The target is an HNH endonuclease signature motif containing protein from Nocardioides.

Target sequence: TKVTIKPVIDLNTNLTTDSYVPSTAIAEQVDLRDRRCVFPFCTRTRTDRDHRIPYDTGGDTGGQTESTNIARLCRGHHRAKTFSTWTYDIPAPGVYVWHSPAGNTLLVDRTAEP

Starting minibinder: MSEEEKRRRLERIMRFMREMSEKLMKALEELRKKKRKGEDRKVTVPLQFEGERFIITFNSDDDDEDAIYEEIEMIIMEFAEEMRAVMNA

All structures and binding effects described here come from computational prediction, and none was measured.

## Variant 1: E71K

E71K, a charge reversal in the binder's second helix, ranked worse than the starting design. Neither sequence could be placed reliably on the target, so there were no contacts to explain the difference. The start remained the running best.

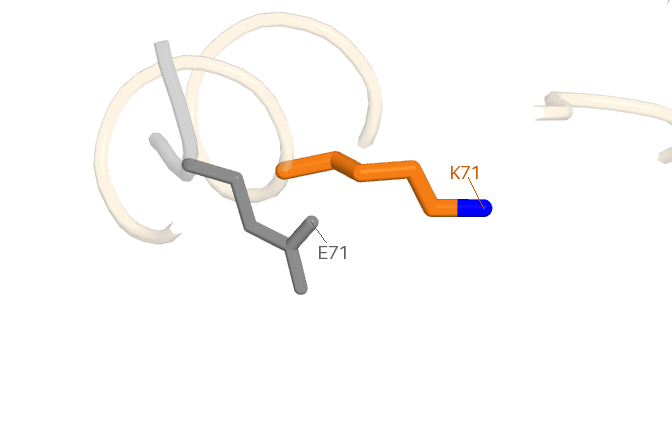
E71K, with the old binder laid onto the new pose and no target residue near enough to draw; close-ups show old side chains in gray, new ones in orange and target residues in blue. Each close-up shows one of several predicted models, with close polar atoms joined by dashes; the text counts only contacts that most of the models share.

## Variant 2: E71S

E71S was also predicted to bind worse than the start. Serine removed the charge and shortened the side chain, but the placement stayed too uncertain for a structural explanation. E71 was retained.

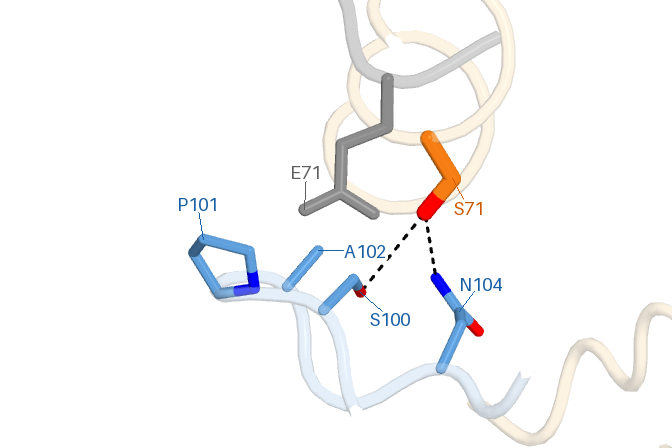
E71S, shown with target S100, P101, A102 and N104.

## Variant 3: E82Q

E82Q, further along the second helix, gave a large predicted gain and became the running best. The binder now adopted a well-defined pose, in which Q82 lay against target F41 and C42 and hydrogen-bonded to both the backbone and side chain of target T43.

Glutamine is about the size of glutamate, but it is neutral and can donate hydrogen bonds as well as accept them. Losing the charge may have made it easier to sit against this partly hydrophobic loop.

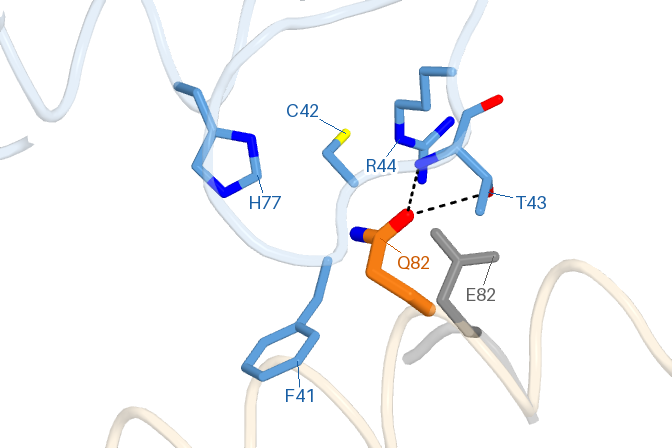
E82Q beside target F41, C42, T43, R44 and H77.

## Variant 4: E78T+Q82M

E78T+Q82M, both in the second helix, ranked about level with the running best and was not kept. Binder E78 had touched target F39 and hydrogen-bonded to target H77. T78 preserved a bond to H77 and made contact with it, F41 and C42. M82 rested against target T43 without glutamine's hydrogen bonds.

Either the two effects offset each other, or being uncharged mattered more at position 82 than making those particular bonds.

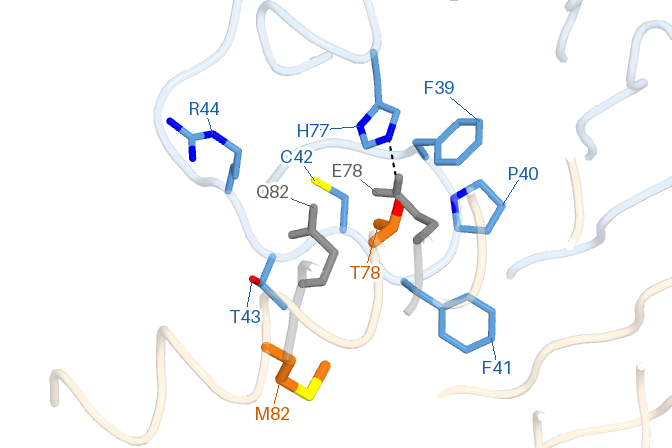
E78T+Q82M near target F39 through R44 and H77.

## Variant 5: F54Y+A89Q

F54Y+A89Q was predicted to bind better and became the running best. In the binder's second strand, Y54 contacted target F41 and V108 just as phenylalanine had, keeping the aromatic ring while adding a hydroxyl. Position 89, at the binder's C-terminus, had no consistent target contact before or after. The contacts therefore did not explain the gain, and neither substitution could be credited alone.

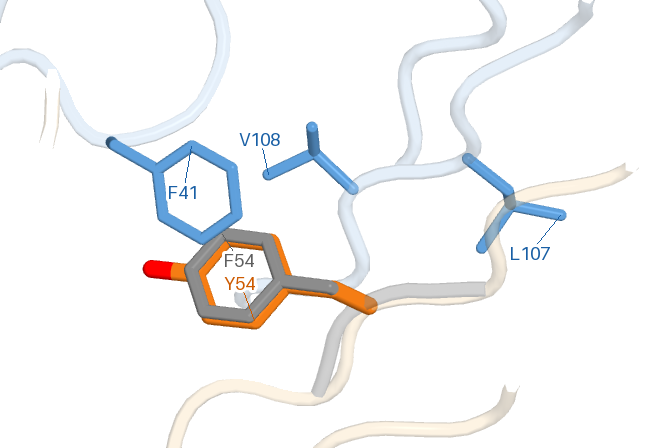
F54Y with target F41, L107 and V108.

## Variant 6: E52D+E71R

E52D+E71R produced a large predicted loss and was rejected. Binder E52, in the second strand, had formed salt bridges with target R36 and R110. Binder E71 had hydrogen-bonded to target S100 and N104 while touching A102. With both replaced, the pose became unreliable.

Aspartate has less reach than glutamate, and arginine cannot take over a carboxylate's role as a hydrogen-bond acceptor. Either could have contributed, although the earlier losses with lysine and serine made position 71 a reasonable suspect.

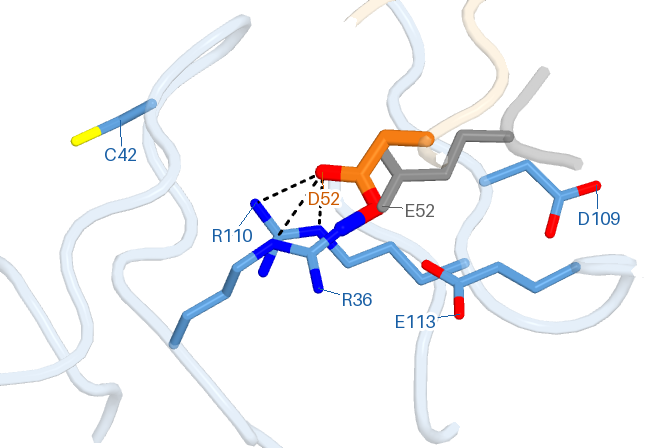
E52D among target R36, C42, D109, R110 and E113.

## Variant 7: I55T

I55T, in the second strand, was expected to hurt and was not carried forward. Both residues hydrogen-bonded backbone to backbone with target L107, but only isoleucine also packed against it. Threonine keeps the beta branching that suits a strand while offering less hydrophobic surface. In this background, the missing contact plausibly accounted for the loss.

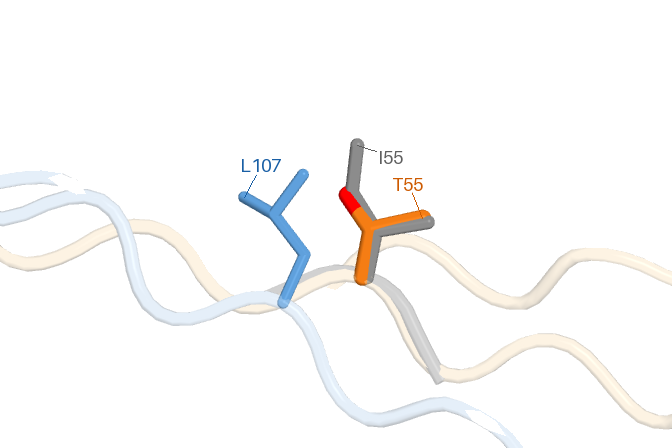
I55T next to target L107.

## Variant 8: I56V+T57I

I56V+T57I ranked far worse, leaving the running best unchanged. Binder I56 had leaned on target L106, and binder T57 had paired through its backbone with target T105. The variant had no dependable pose.

Both replacements normally suit strands, and a backbone hydrogen bond does not require threonine, so the size of the loss had no obvious explanation. The two effects could not be separated.

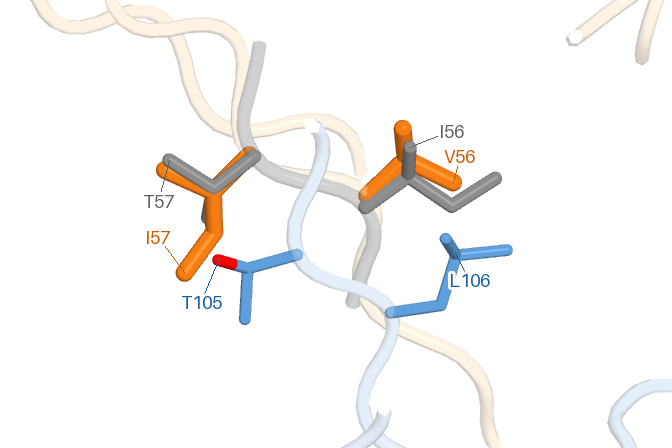
I56V+T57I alongside target T105 and L106.

## Variant 9: N59S+Q82D

N59S+Q82D was predicted to bind much worse and was discarded. In the second strand, N59 had used its backbone to hydrogen-bond to target N104, whereas S59 only grazed target A102, G103 and N104. Q82, which made just light contact with target F41 and T43 in the running best, gave way to an aspartate that formed a salt bridge with target R44.

Other contacts shifted too. Binder L47 and I56 reached target F41 and binder E52 settled against target R36, while binder I75 and E78 lost target L106 and F39, respectively. The new salt bridge did not rescue the design. That fitted a preference for a neutral residue at 82, though N59S may have been responsible instead.

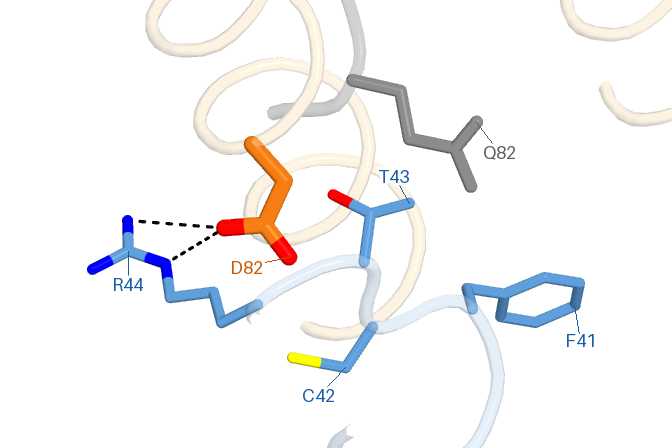
Q82D beside target F41, C42, T43 and R44.

## Variant 10: F58Y

F58Y, in the second strand, ranked worse, so phenylalanine stayed. Both rings lay against target N104, and the contacts gave no clear reason for the loss. The added hydroxyl made no new hydrogen bond to the target, so it may have brought a desolvation or crowding cost with nothing in return.

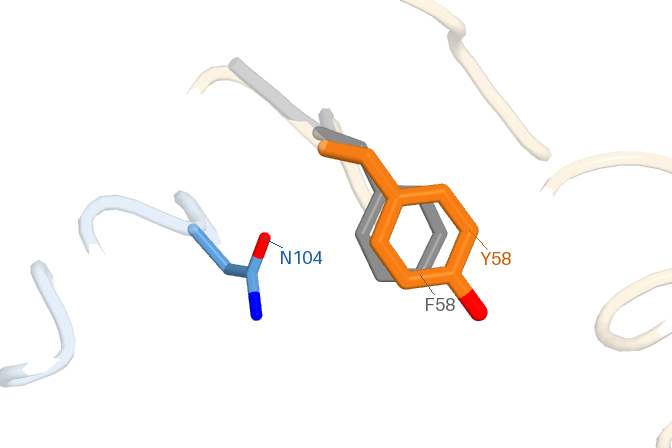
F58Y with target N104.

## Variant 11: E52T+A85E

E52T+A85E gave a predicted gain and became the running best. Binder position 52 gave up its salt bridges to target R36 and R110, but T52 still touched R110 and hydrogen-bonded to target E113. Late in the second helix, A85 had made no lasting target contact, whereas E85 reached target R44 to form a salt bridge.

Binder E71 also gained contact with target W86 and S100, and binder I72 with target N104. Meanwhile, binder F58 and N59 lost their interactions with N104, and binder M74 lost W86.

A neutral hydroxyl may suit the mixed charges around position 52, and an acid at 85 complements R44. Their separate contributions were unknown, but the salt bridges at 52 were evidently dispensable in this combination.

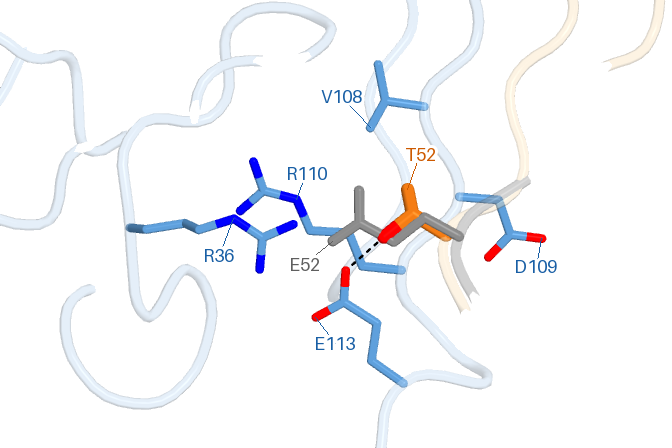
E52T with target R36, V108, D109, R110 and E113.

## Variant 12: I55T+I56T

I55T+I56T was predicted to bind better, and both substitutions joined the running best. This time T55 kept the packing against target L107 as well as the backbone pairing. T56 stayed against target L106 but gave up isoleucine's contact with target F41.

Elsewhere, binder R9 gained a hydrogen bond to target T43, binder Q82 gained one to the backbone of target F41, and binder F58 returned to target N104. Binder E71, I72 and I75 lost packing with target S100, N104 and F39, respectively.

Since I55T alone had ranked worse, the gain might reflect T56 or the changed background. A smaller residue at 56 could have let the binder settle differently around F41, but no variant tested I56T alone.

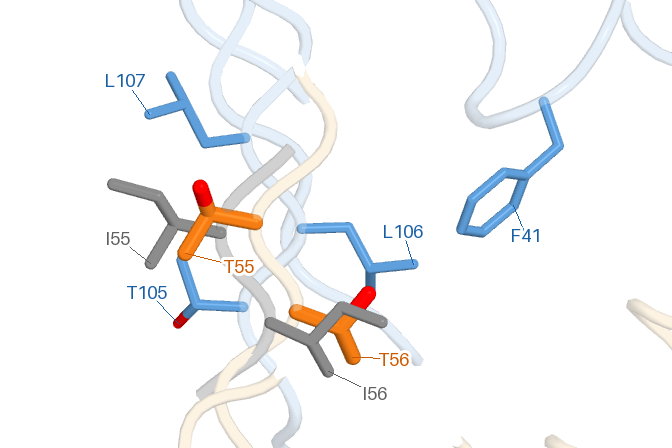
I55T+I56T facing target F41, T105, L106 and L107.

## Variant 13: F49T+Y54R

F49T+Y54R brought a large predicted loss and was dropped. F49, in the binder's first strand, had rested on target T43, and binder Y54 had covered target P40, F41 and V108. Without these rings, the binder could no longer be positioned with confidence.

Threonine offers much less surface than phenylalanine, and arginine would put a charge against a hydrophobic patch. Lost aromatic packing was a likely cause, though the blame could not be divided between the sites.

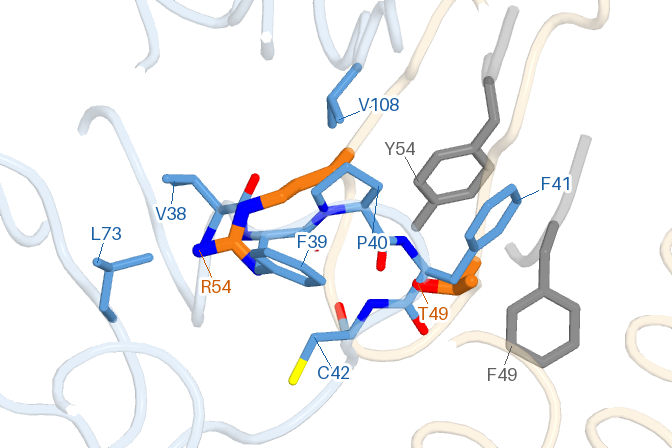
F49T+Y54R laid onto the earlier design's pose, with target V38 through C42, L73 and V108.

## Variant 14: E11R+T55I

E11R+T55I left predicted binding essentially unchanged and was not adopted. Position 11, in the binder's first helix, had no persistent target contact with either charge. I55 made the same backbone pairing and packing with target L107 as T55, while binder R9 lost its hydrogen bond to target T43. Unless the substitutions offset each other, position 55 now tolerated either beta-branched residue.

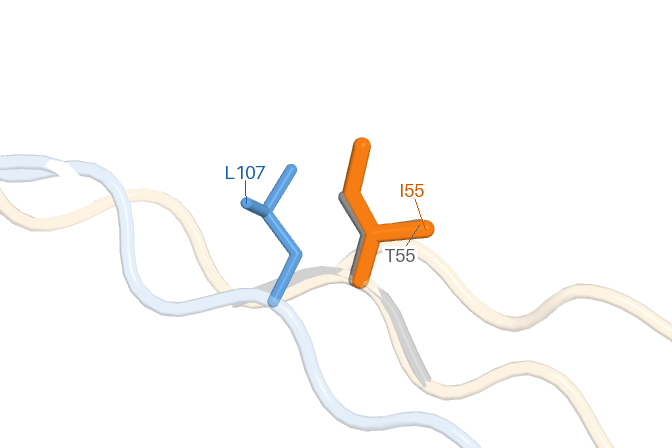
T55I against target L107.

## Variant 15: E50F

E50F, in the loop between the binder's strands, ranked far worse and was rejected. Glutamate had only brushed target R36 and E113, whereas phenylalanine packed against target T43.

Binder Y54 gained a hydrogen bond to the backbone of target F41, and the backbone of binder A67 gained one to target N104. However, binder M20 lost target F41, T56 lost target L106, and E71 lost its bond to target S100. The new ring may have pulled the binder out of a better overall fit, or it may simply have suited the loop poorly.

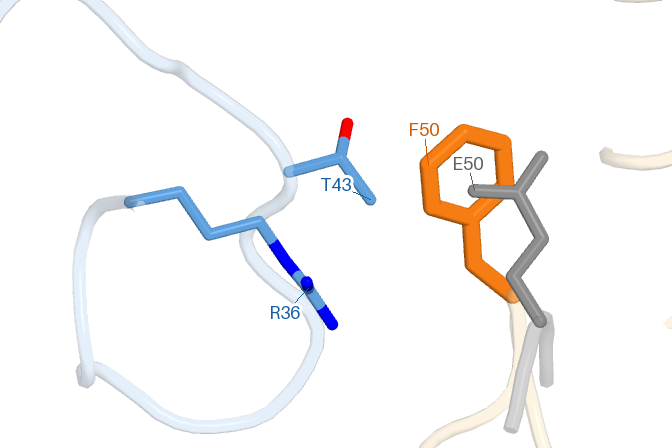
E50F near target R36 and T43.

## Variant 16: E78D

E78D was expected to help and became the running best. Binder E78 had hydrogen-bonded to target H77, while the shorter aspartate formed a salt bridge with target R44 instead. The charge was the same, so the benefit probably came from where the carboxylate sat. Trading a hydrogen bond for a charge pair appeared favorable here.

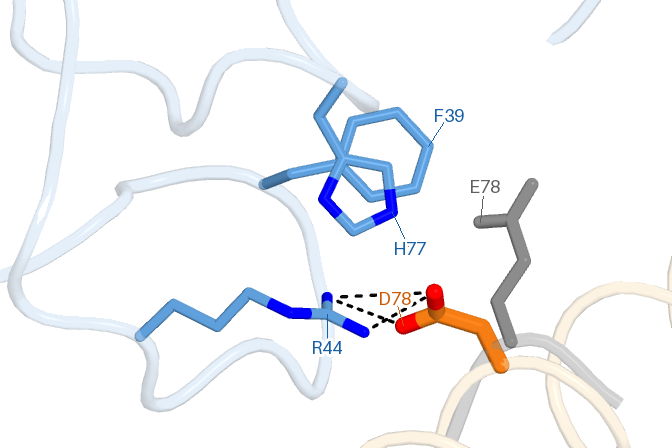
E78D with target F39, R44 and H77.

## Variant 17: I75Y

I75Y, in the second helix, ranked about the same as the running best and was not kept. Isoleucine had contacted target F41, and tyrosine extended that to target W86 and L106. There was apparently room for a ring, but the contacts did not reveal why the broader packing brought no predicted gain.

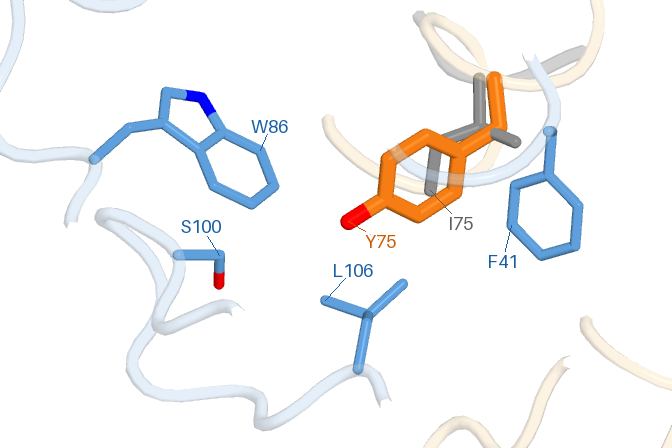
I75Y among target F41, W86, S100 and L106.

## The final design

The best design overall was variant 16, carrying E52T+F54Y+I55T+I56T+E78D+E82Q+A85E+A89Q. It ranked far better than the start and had a confidently predicted interface.

Final sequence: MSEEEKRRRLERIMRFMREMSEKLMKALEELRKKKRKGEDRKVTVPLQFEGTRYTTTFNSDDDDEDAIYEEIEMIIMDFAEQMREVMNQ

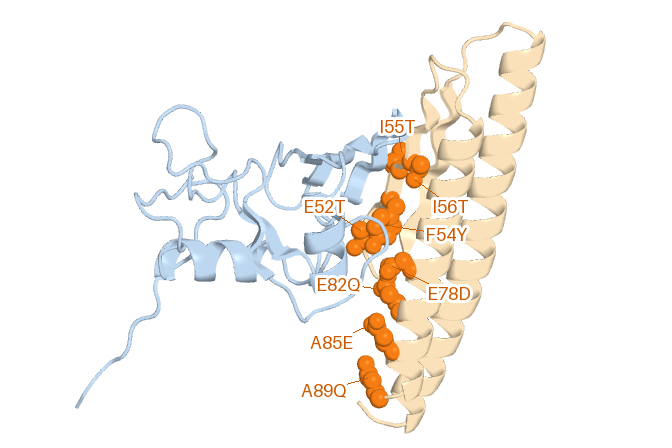
The final complex, with the target in pale blue, the binder in pale orange and side chains that differ from the start as orange spheres.

## What this target wants

The predictions favored a hydrophobic enclosure for target F41, supplied by binder F16, M20, L47, Y54, I75 and F79. They supported keeping aromatics at binder positions 49 and 54, over target T43 and the P40/F41/V108 patch, respectively.

They also favored strand pairing, with the backbones of binder R53, T55 and T57 bonded to target D109, L107 and T105. R53 added a salt bridge to D109. Threonine suited binder positions 55 and 56, and phenylalanine was preferred to tyrosine at 58. Binder T52 hydrogen-bonded to target R36, R110 and E113 without needing a charge.

On the second helix, the favored pattern was acids at 78 and 85 to engage target R44, with a neutral residue at 82. Q82 hydrogen-bonded to target F41 and T43, and binder R9 also reached T43. Glutamate was preferred at 71, where it bonded to target S100, A102 and N104.

The predictions argued against lysine, serine or arginine at binder position 71, an acid at 82, phenylalanine at 50, the I56V+T57I pair, and removing the rings at 49 and 54 together. Some of these warnings rested on paired substitutions. Throughout, a new contact was no guarantee of a predicted gain, because the rest of the interface could shift with it.